# Antibody Fv design against an Oscillospiraceae adenosylcobinamide kinase

The target was the bifunctional adenosylcobinamide kinase/adenosylcobinamide-phosphate guanylyltransferase from Oscillospiraceae.

Target sequence: MTLITGPAFQGKLEYSKKHWPESIEKYFDGEDCDYALAKGADVINNYHHLIRRLLDHSIDPVTYTDELIRINPCCVVIMNDIGSGVIPIEKKDRVWREAVGRCGCLIAEHADRVIRVMCGIPTALKGELP

Starting Fv, numbered sequentially along each chain: VH: QVQLVQSGAEMKKPGSSVKVSCKASGGTSKKSNSDWVRQAPGQGLEWMGGIIQTLGETKYAEKFQGRLTITADRATNTAYMELSSLRFEDTAIYYCARRHYTPNHRKRRIYWGQGTLVTVSS VL: DIVMTQSPLSLPVTPGEPASISCRSNQSLLEGVASILVNWYLQRPGQSPQVLIYFTLFRAPGVPDRFSGSGSGTDFTLKISRVEAEDVGVYYCMQLSYYIDTFGPGTKVDIK

Predicted complex (target, then binder):
């Protein structure tokens, strides 16, 4: 499993497409994908948004993430760093930030590779760059 | 190509145990999940259990819990299943299957062994 | 207990014609998950099973494009756009879940 993380708009998806040039039909977007079918994806982009949608539908994101890891250990997960800057006032947004952090840590624990992308430049936090 | 080669056919008595091996050959150091599936004569496929090597976890169908043990030896690239307290209805062909993937996520393949006939009779 | 059913259990086919096999689960929700994924396998006479479709949608390497998978929730379908003589055998769906996997009973495909 590969986790690609970093701030928004830093070229994470472009980096993924360069190194995992799979069929685009196997790239799923966390903003609008079907939850069950996404567990079979080669790449899930915007995983932090998928977590928000899971919470909105009363689906436990940690349980979902654990199942993804077990069923599809080859998946590439792309998500934003969330947890810097101003702490949200609304409880819903704080719950979301905590869930993103927990799922990110769970993926990273079981991943072969964790990559942070800044300005299109990758840094391996775990494992080796492809 | 990866090939899965299983141990040979076995004749067993009720109440005994059988251990079936499944060795992967032609492969490199790849992480894989192993599954065991059986097929009684004239019947469909029945999933028995599996091992997730990356997590070191095993899962078993409830029917086999307590009688089935699945293990793997990474040094020899060999998976094993052991079924104890054999009964007549355990007569079947036993298959191993492996899901192979690489760190670069370029290939997802499922390989099947040739099957091992286990006959349980008096 | 998860039970998978298949329809039909026996499917006589004419080469060149389309064929469709259905698979259904008695459970769509497993502890905070909205639906399941299925694999499709073909077992030709005297052979080990081979995977055709994994994760409901995706053809395995080397599987002809006449095979396609679809479905969501509890209902899943394998389609063969144009049956060939080599397609005879028993087709199984298998659900994938967090804790256990479960085969359907099989659909026997024979030439008429």
């Amino acid at each position: 499993m590969t986790l690609i993380t970093g701030p928004a708009f830093q070229g994470k998806l472009e980096y993924s497409k360069k190194h995992w040039p799979e069929s685009i039909e196997k790239y799923f977007d966390g903003e609008d994908c079907d939850y069950a079918l996404a567990k079979g994806a080669d790449v899930i982009n915007n995983y932090h948004h998928l977590i928000r949608r899971l919470l909105d539908h009363s689906i436990d994101p940690v349980t979902y993430t654990d199942e993804l890891i077990r069923i599809n250990p080859c998946c590439v997960v792309i998500m934003n760093d969330i947890g810097s800057g101003v702490i949200p006032i609304e409880k819903k947004d704080r719950v979301w930030r905590e869930a993103v952090g927990r799922c990110g840590c769970l993926i990273a624990e079981h991943a072969d590779r964790v990559i942070r992308v800044m300005c299109g430049i990758p840094t391996a936090l775990k494992g080796e760059l492809p | 190509q990866v090939q899965l080669v299983q141990s040979g056919a076995e004749m067993k008595k009720p109440g005994s145990s059988v251990k079936v091996s499944c060795k992967a050959s032609g492969g490199t150091s790849k992480k894989s999940n192993s599954d065991w599936v059986r097929q009684a004569p004239g019947q469909g496929l029945e999933w028995m259990g599996g091992i997730i090597q990356t997590l070191g976890e095993t899962k078993y169908a409830e029917k086999f819990q307590g009688r089935l043990t699945i293990t793997a030896d990474r040094a020899t690239n060999t998976a094993y299943m052991e079924l104890s307290s054999l009964r007549f209805e355990d007569t079947a062909i036993y298959y191993c299957a492996r899901r192979h993937y690489t760190p670069n996520h370029r290939k997802r393949r499922i390989y099947w062994g040739q099957g091992t006939l286990v006959t349980v009779s008096s | 207990d998860i039970v998978m059913t298949q329809s039909p259990l026996s499917l006589p086919v004419t080469p060149g014609e389309p064929a469709s096999i259905s698979c259904r689960s008695n459970q769509s929700l497993l502890e905070g998950v909205a639906s399941i994924l299925v694999n499709w396998y073909l077992q030709r006479p005297g052979q080990s099973p081979q995977v055709l479709i994994y994760f409901t949608l995706f053809r395995a390497p080397g599987v002809p494009d006449r095979f396609s998978g679809s479905g969501s929730g509890t209902d899943f379908t394998l389609k063969i756009s144009r049956v060939e003589a080599e397609d005879v055998g028993v087709y199984y769906c298998m659900q994938l879940s967090y804790y256990i996997d479960t085969f359907g009973p099989g659909t026997k495909v024979d030439i008429k």

All structures and binding effects here are model predictions, not experimental findings.

## Step 1: VH Y101F and VL Y98G

With VH Y101F and VL Y98G, predicted target engagement improved greatly, and this design became the current lead. In CDR-H3, F101 kept the tyrosine's packing on target P73 but lost C74. In CDR-L3, Y98 had lain against target D66 and E67, with a backbone hydrogen bond to E67; G98 bonded through its backbone to target R70 instead. VL Y99 picked up D66 and E67, perhaps because glycine left it room.

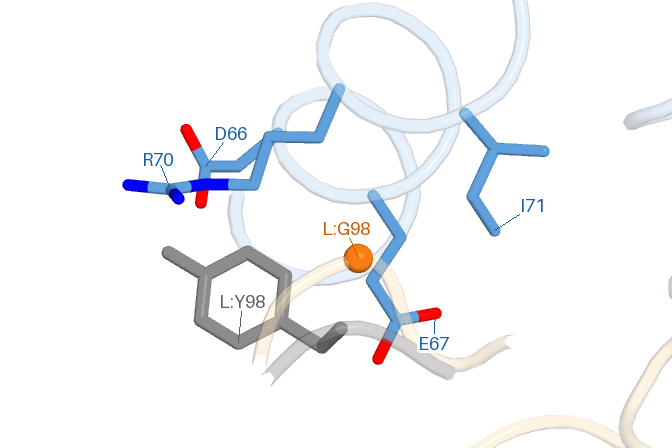
VL Y98G near target D66, E67, R70 and I71, with the old side chain gray, the new one orange and target residues blue. These views use one predicted model apiece and draw its polar contacts as dashes; the discussion ignores those that don't recur across predictions.

## Step 2: VH N33A and VL G98Y

VH N33A with VL G98Y weakened the predicted interaction, so the lead stood. The restored tyrosine packed on target E67 and R70, while VL Y99 lost its hydrogen bond to target D66. A33 gave up only a marginal contact with R70. This suggested that the tyrosine hindered its neighbor, though the mutations were not separated.

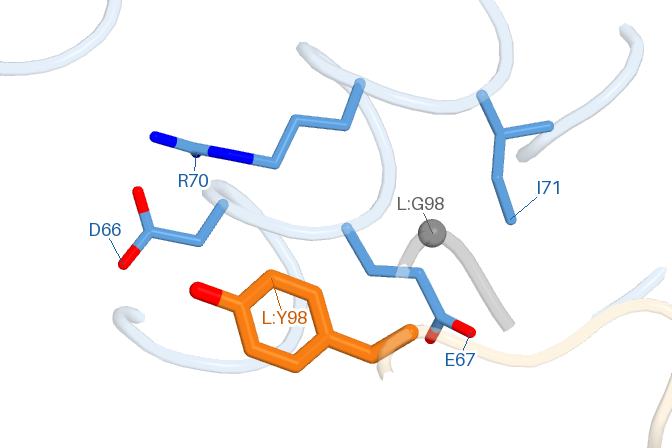
VL G98Y with target D66, E67, R70 and I71.

## Step 3: VH T102P and VL Y99A

Under VH T102P and VL Y99A, modelled binding was strongly disfavored, and neither was kept. Y99 had hydrogen-bonded to target D66 and packed on E67 and R70, a helical surface that alanine could hardly reach. P102, like threonine, only grazed target C74, but may have distorted CDR-H3. The salt bridge from VH E57 to target R70 also disappeared.

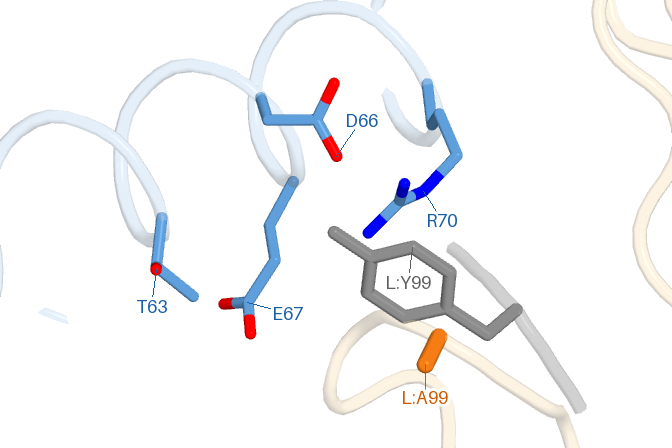
VL Y99A with target T63, D66, E67 and R70.

## Step 4: VH E57W and VH F101S

VH E57W and F101S brought a large decrease in predicted binding and were discarded. In CDR-H2, tryptophan packed on target I69, R70 and H110 but could not replace glutamate's salt bridge to R70. Serine lost the ring's packing on target P73, and the pose shifted. Either loss could have been responsible.

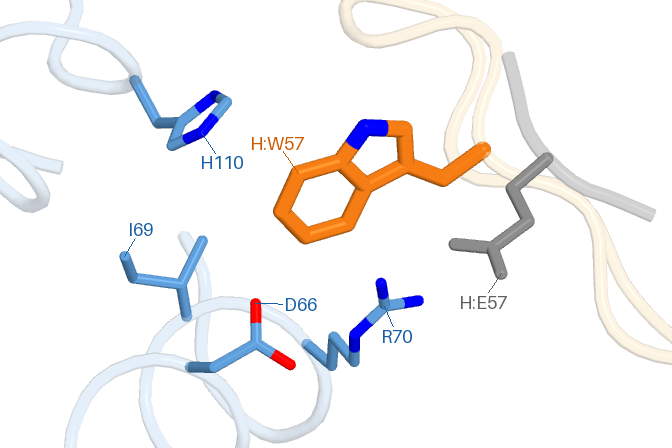
VH E57W with target D66, I69, R70 and H110.

## Step 5: VH H105I and VL Y99P

The predicted effect of VH H105I and VL Y99P was very detrimental, leaving the lead unchanged. H105 had packed on target K26 and D42 and hydrogen-bonded to D42. Isoleucine packed on target K26 and G40, but could bond to D42 only through its backbone. P99 made no stable contact, again suggesting that the tyrosine mattered.

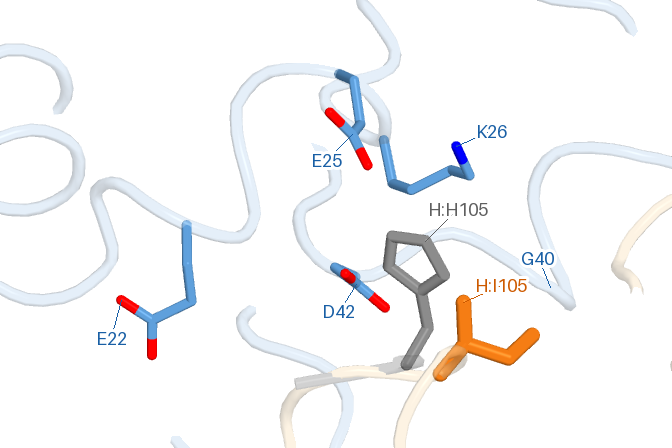
VH H105I with target E22, E25, K26, G40 and D42.

## Step 6: VH F101I and VL S97E

With VH F101I and VL S97E, predicted engagement fell far below the lead, and both were dropped. Isoleucine packed on target C74 instead of P73, and VH H105 lost its packing on target K26 and D42. A flat ring may suit the proline better. E97 remained peripheral, like serine, but put a negative charge near target E67.

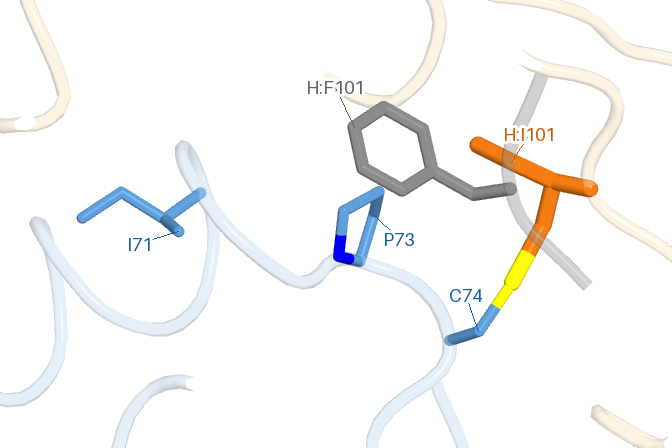
VH F101I with target I71, P73 and C74.

## Step 7: VH T102N and VL G98D

VH T102N with VL G98D greatly weakened the modelled interaction, so the lead stood. D98 replaced glycine's backbone bond to target R70 with a salt bridge, but also sat against target E67, where repulsion may have outweighed the gain. N102 still only brushed target C74, while VH H105 again lost packing.

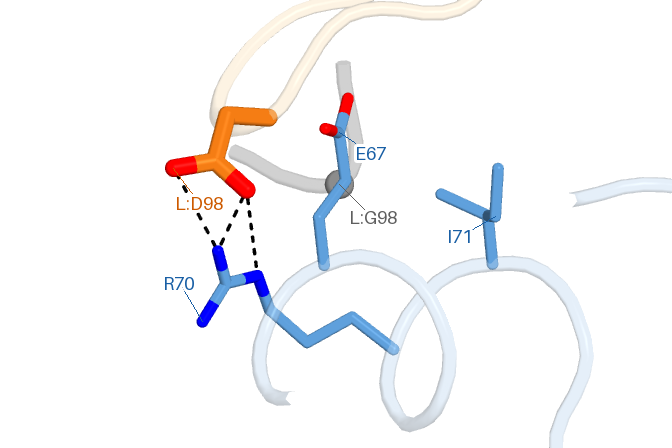
VL G98D with target E67, R70 and I71.

## Step 8: VL A34S and VL F58D

Under VL A34S and F58D, predicted binding was favored, and this became the current lead. In CDR-L2, F58 had only packed on target K26; aspartate kept that packing and added a salt bridge, a plausible source of the gain. In CDR-L1, position 34 traded a faint contact with target K39 for faint ones with Y35 and A36. VH K107 also gained a salt bridge to target E22.

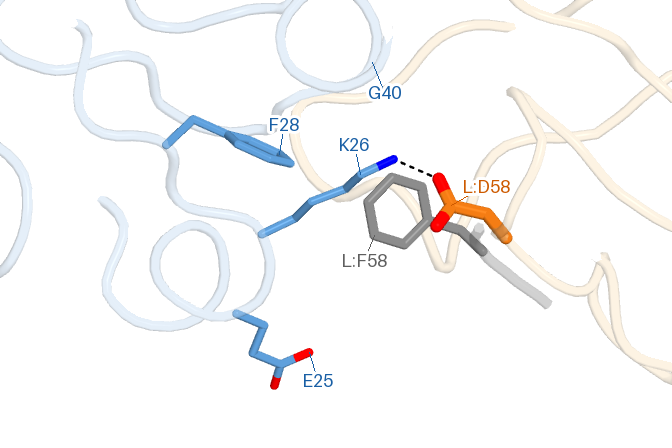
VL F58D with target E25, K26, F28 and G40.

## Step 9: VH P103V and VL S34A

VH P103V and VL S34A produced no clear change in predicted binding and were not adopted. Valine exchanged proline's backbone hydrogen bond to target S23 for packing on W20, D42, C74 and V76. A34 packed on target T63 and Y64 and bonded through its backbone to E67, while VL L37 lost target A36. The added contacts brought no evident net benefit.

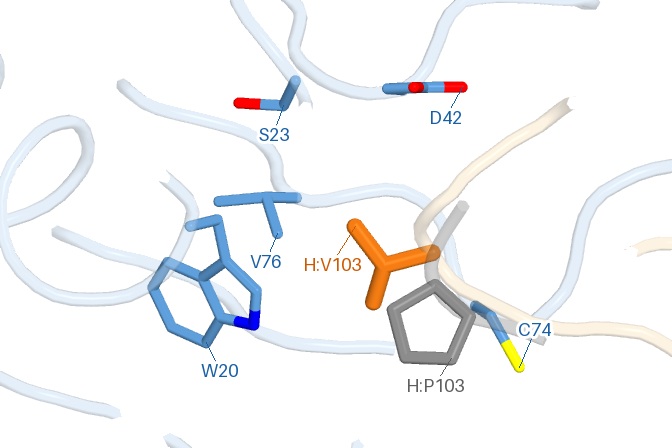
VH P103V with target W20, S23, D42, C74 and V76.

## Step 10: VH F101D and VL L57Y

The predicted effect of VH F101D and VL L57Y was detrimental, and neither was kept. F101 had packed on target I71 and P73. Aspartate lay against target C74 instead, close to the like-charged D112, and the pose shifted. Y57 largely lost leucine's hydrophobic contact with target L37.

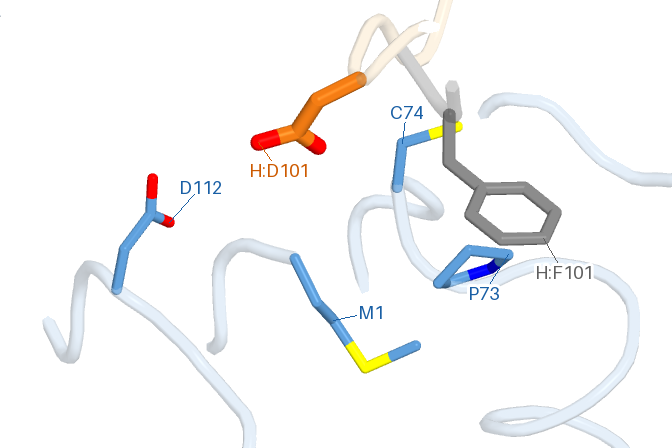
VH F101D with target M1, P73, C74 and D112, the old binder laid onto the new pose.

## Step 11: VH E57Y and VL L57F

With VH E57Y and VL L57F, predicted engagement was greatly reduced, and the lead stood. The variant could not be placed reliably on the target, so its contacts were unknown. Losing the glutamate that paired with target R70 may have contributed, as may replacing the leucine that packed on target L37.

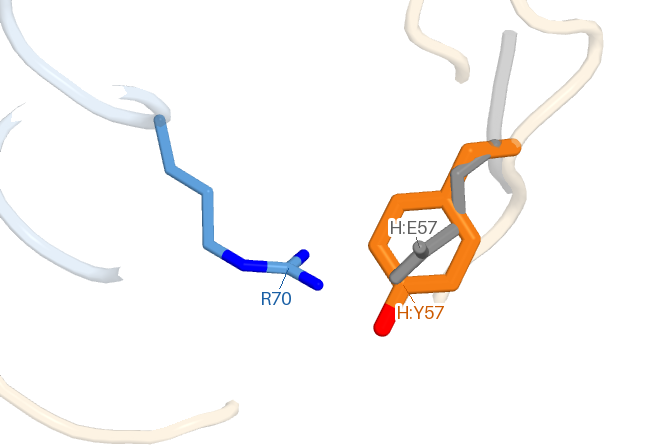
VH E57Y with target R70, the variant laid onto the earlier design's pose.

## Step 12: VH L55F and VL D58N

VH L55F with VL D58N sharply weakened the predicted interaction and was rejected. Phenylalanine kept leucine's packing on target R70 and H110 and added I69. Asparagine reduced the salt bridge with target K26 to a hydrogen bond. The lost charge was a likely cause, although a cost from the bulkier F55 could not be excluded.

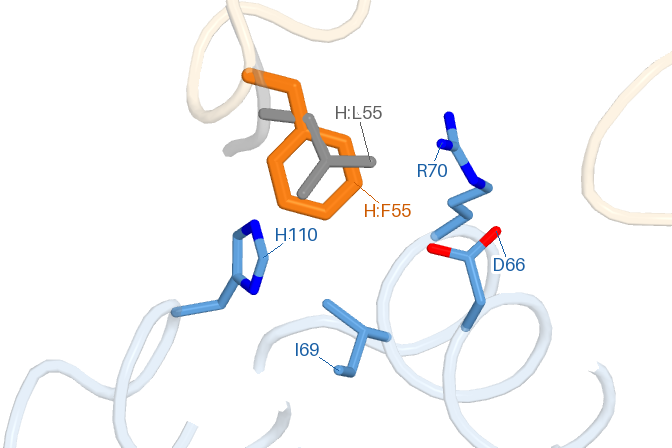
VH L55F with target D66, I69, R70 and H110.

## Step 13: VH T102W and VH K107R

Under VH T102W and K107R, modelled binding was essentially unaffected, so the lead remained. Even tryptophan only skimmed target C74. R107 lost lysine's salt bridge to target E22, while VH N104 gained packing there. That bridge therefore appeared dispensable.

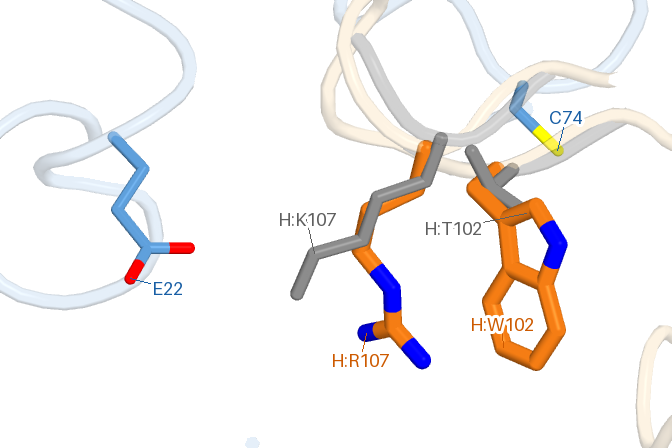
VH K107R and T102W with target E22 and C74.

## Step 14: VH L55Q and VL L96N

VH L55Q and VL L96N left predicted binding about level and were not carried forward. Glutamine lost leucine's packing on target R70 and barely reached H110. N96 brushed target I71, where leucine had made no lasting contact. The VH L55 packing seemed inessential, which fitted the lack of benefit from extending it in step 12.

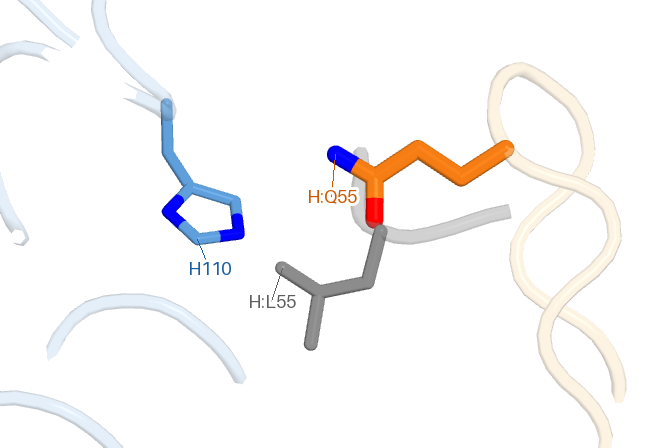
VH L55Q with target H110, the old binder laid onto the new pose.

## Step 15: VH T54H and VH P103V

The predicted effect of VH T54H and P103V was favorable, and this became the current lead. In CDR-H2, T54 had only grazed target P73. Histidine packed on target R70 and P73 and hydrogen-bonded to the backbone of I69. V103 repeated its packing on target W20, D42, C74 and V76. Since valine had given no net gain in step 9, histidine was the likelier contributor, though it was never tested alone.

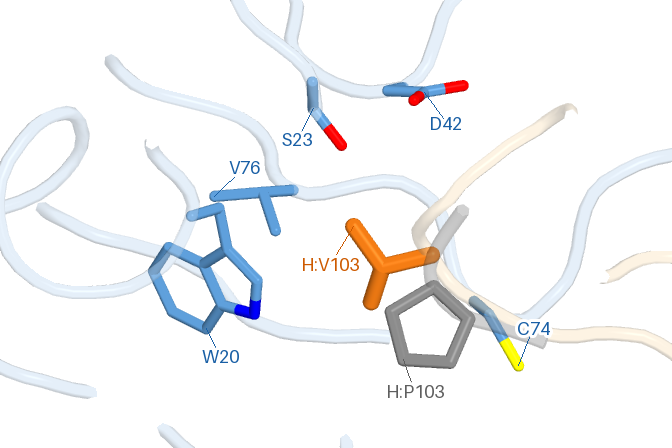
VH P103V with target W20, S23, D42, C74 and V76.

## Final design

The step 15 design was the best overall, with a confidently modelled interface and far better predicted binding than the start. It carried VH T54H, Y101F and P103V, and VL A34S, F58D and Y98G.

Final sequence: VH: QVQLVQSGAEMKKPGSSVKVSCKASGGTSKKSNSDWVRQAPGQGLEWMGGIIQHLGETKYAEKFQGRLTITADRATNTAYMELSSLRFEDTAIYYCARRHFTVNHRKRRIYWGQGTLVTVSS VL: DIVMTQSPLSLPVTPGEPASISCRSNQSLLEGVSSILVNWYLQRPGQSPQVLIYFTLDRAPGVPDRFSGSGSGTDFTLKISRVEAEDVGVYYCMQLSGYIDTFGPGTKVDIK

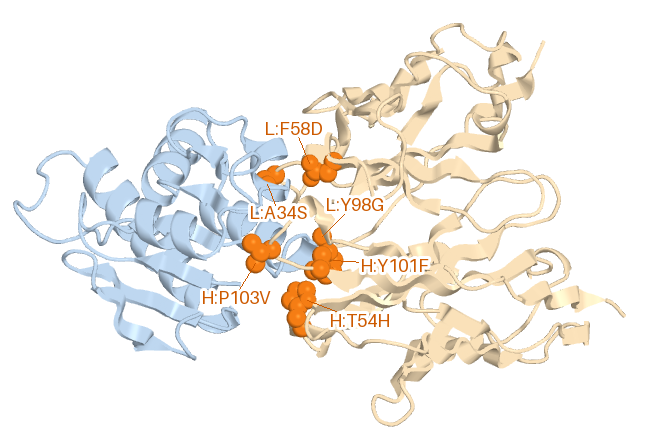
The whole final complex, with the target pale blue, the binder pale orange and side chains that differ from the start as orange spheres.

## What the predictions favored

Because mutations came in pairs, these preferences are inferences. Along the target helix bearing D66, E67 and R70, the predictions favored glycine at VL 98 beside tyrosine at VL 99, with glutamate at VH 57 pairing with R70. Target P73 suited phenylalanine at VH 101 and histidine at VH 54.

Target K26 favored aspartate at VL 58, and target L37 favored leucine at VL 57. Target D42 was held by VH H105 and a salt bridge from VH R108, while VH K31 paired with target D112. VH 55, 103 and 107 tolerated some change.

The predictions argued against trading the salt bridges to target R70 or K26 for neutral contacts, placing acidic side chains near target E67 or D112, and removing the aromatic rings at VH 101 or VL 99.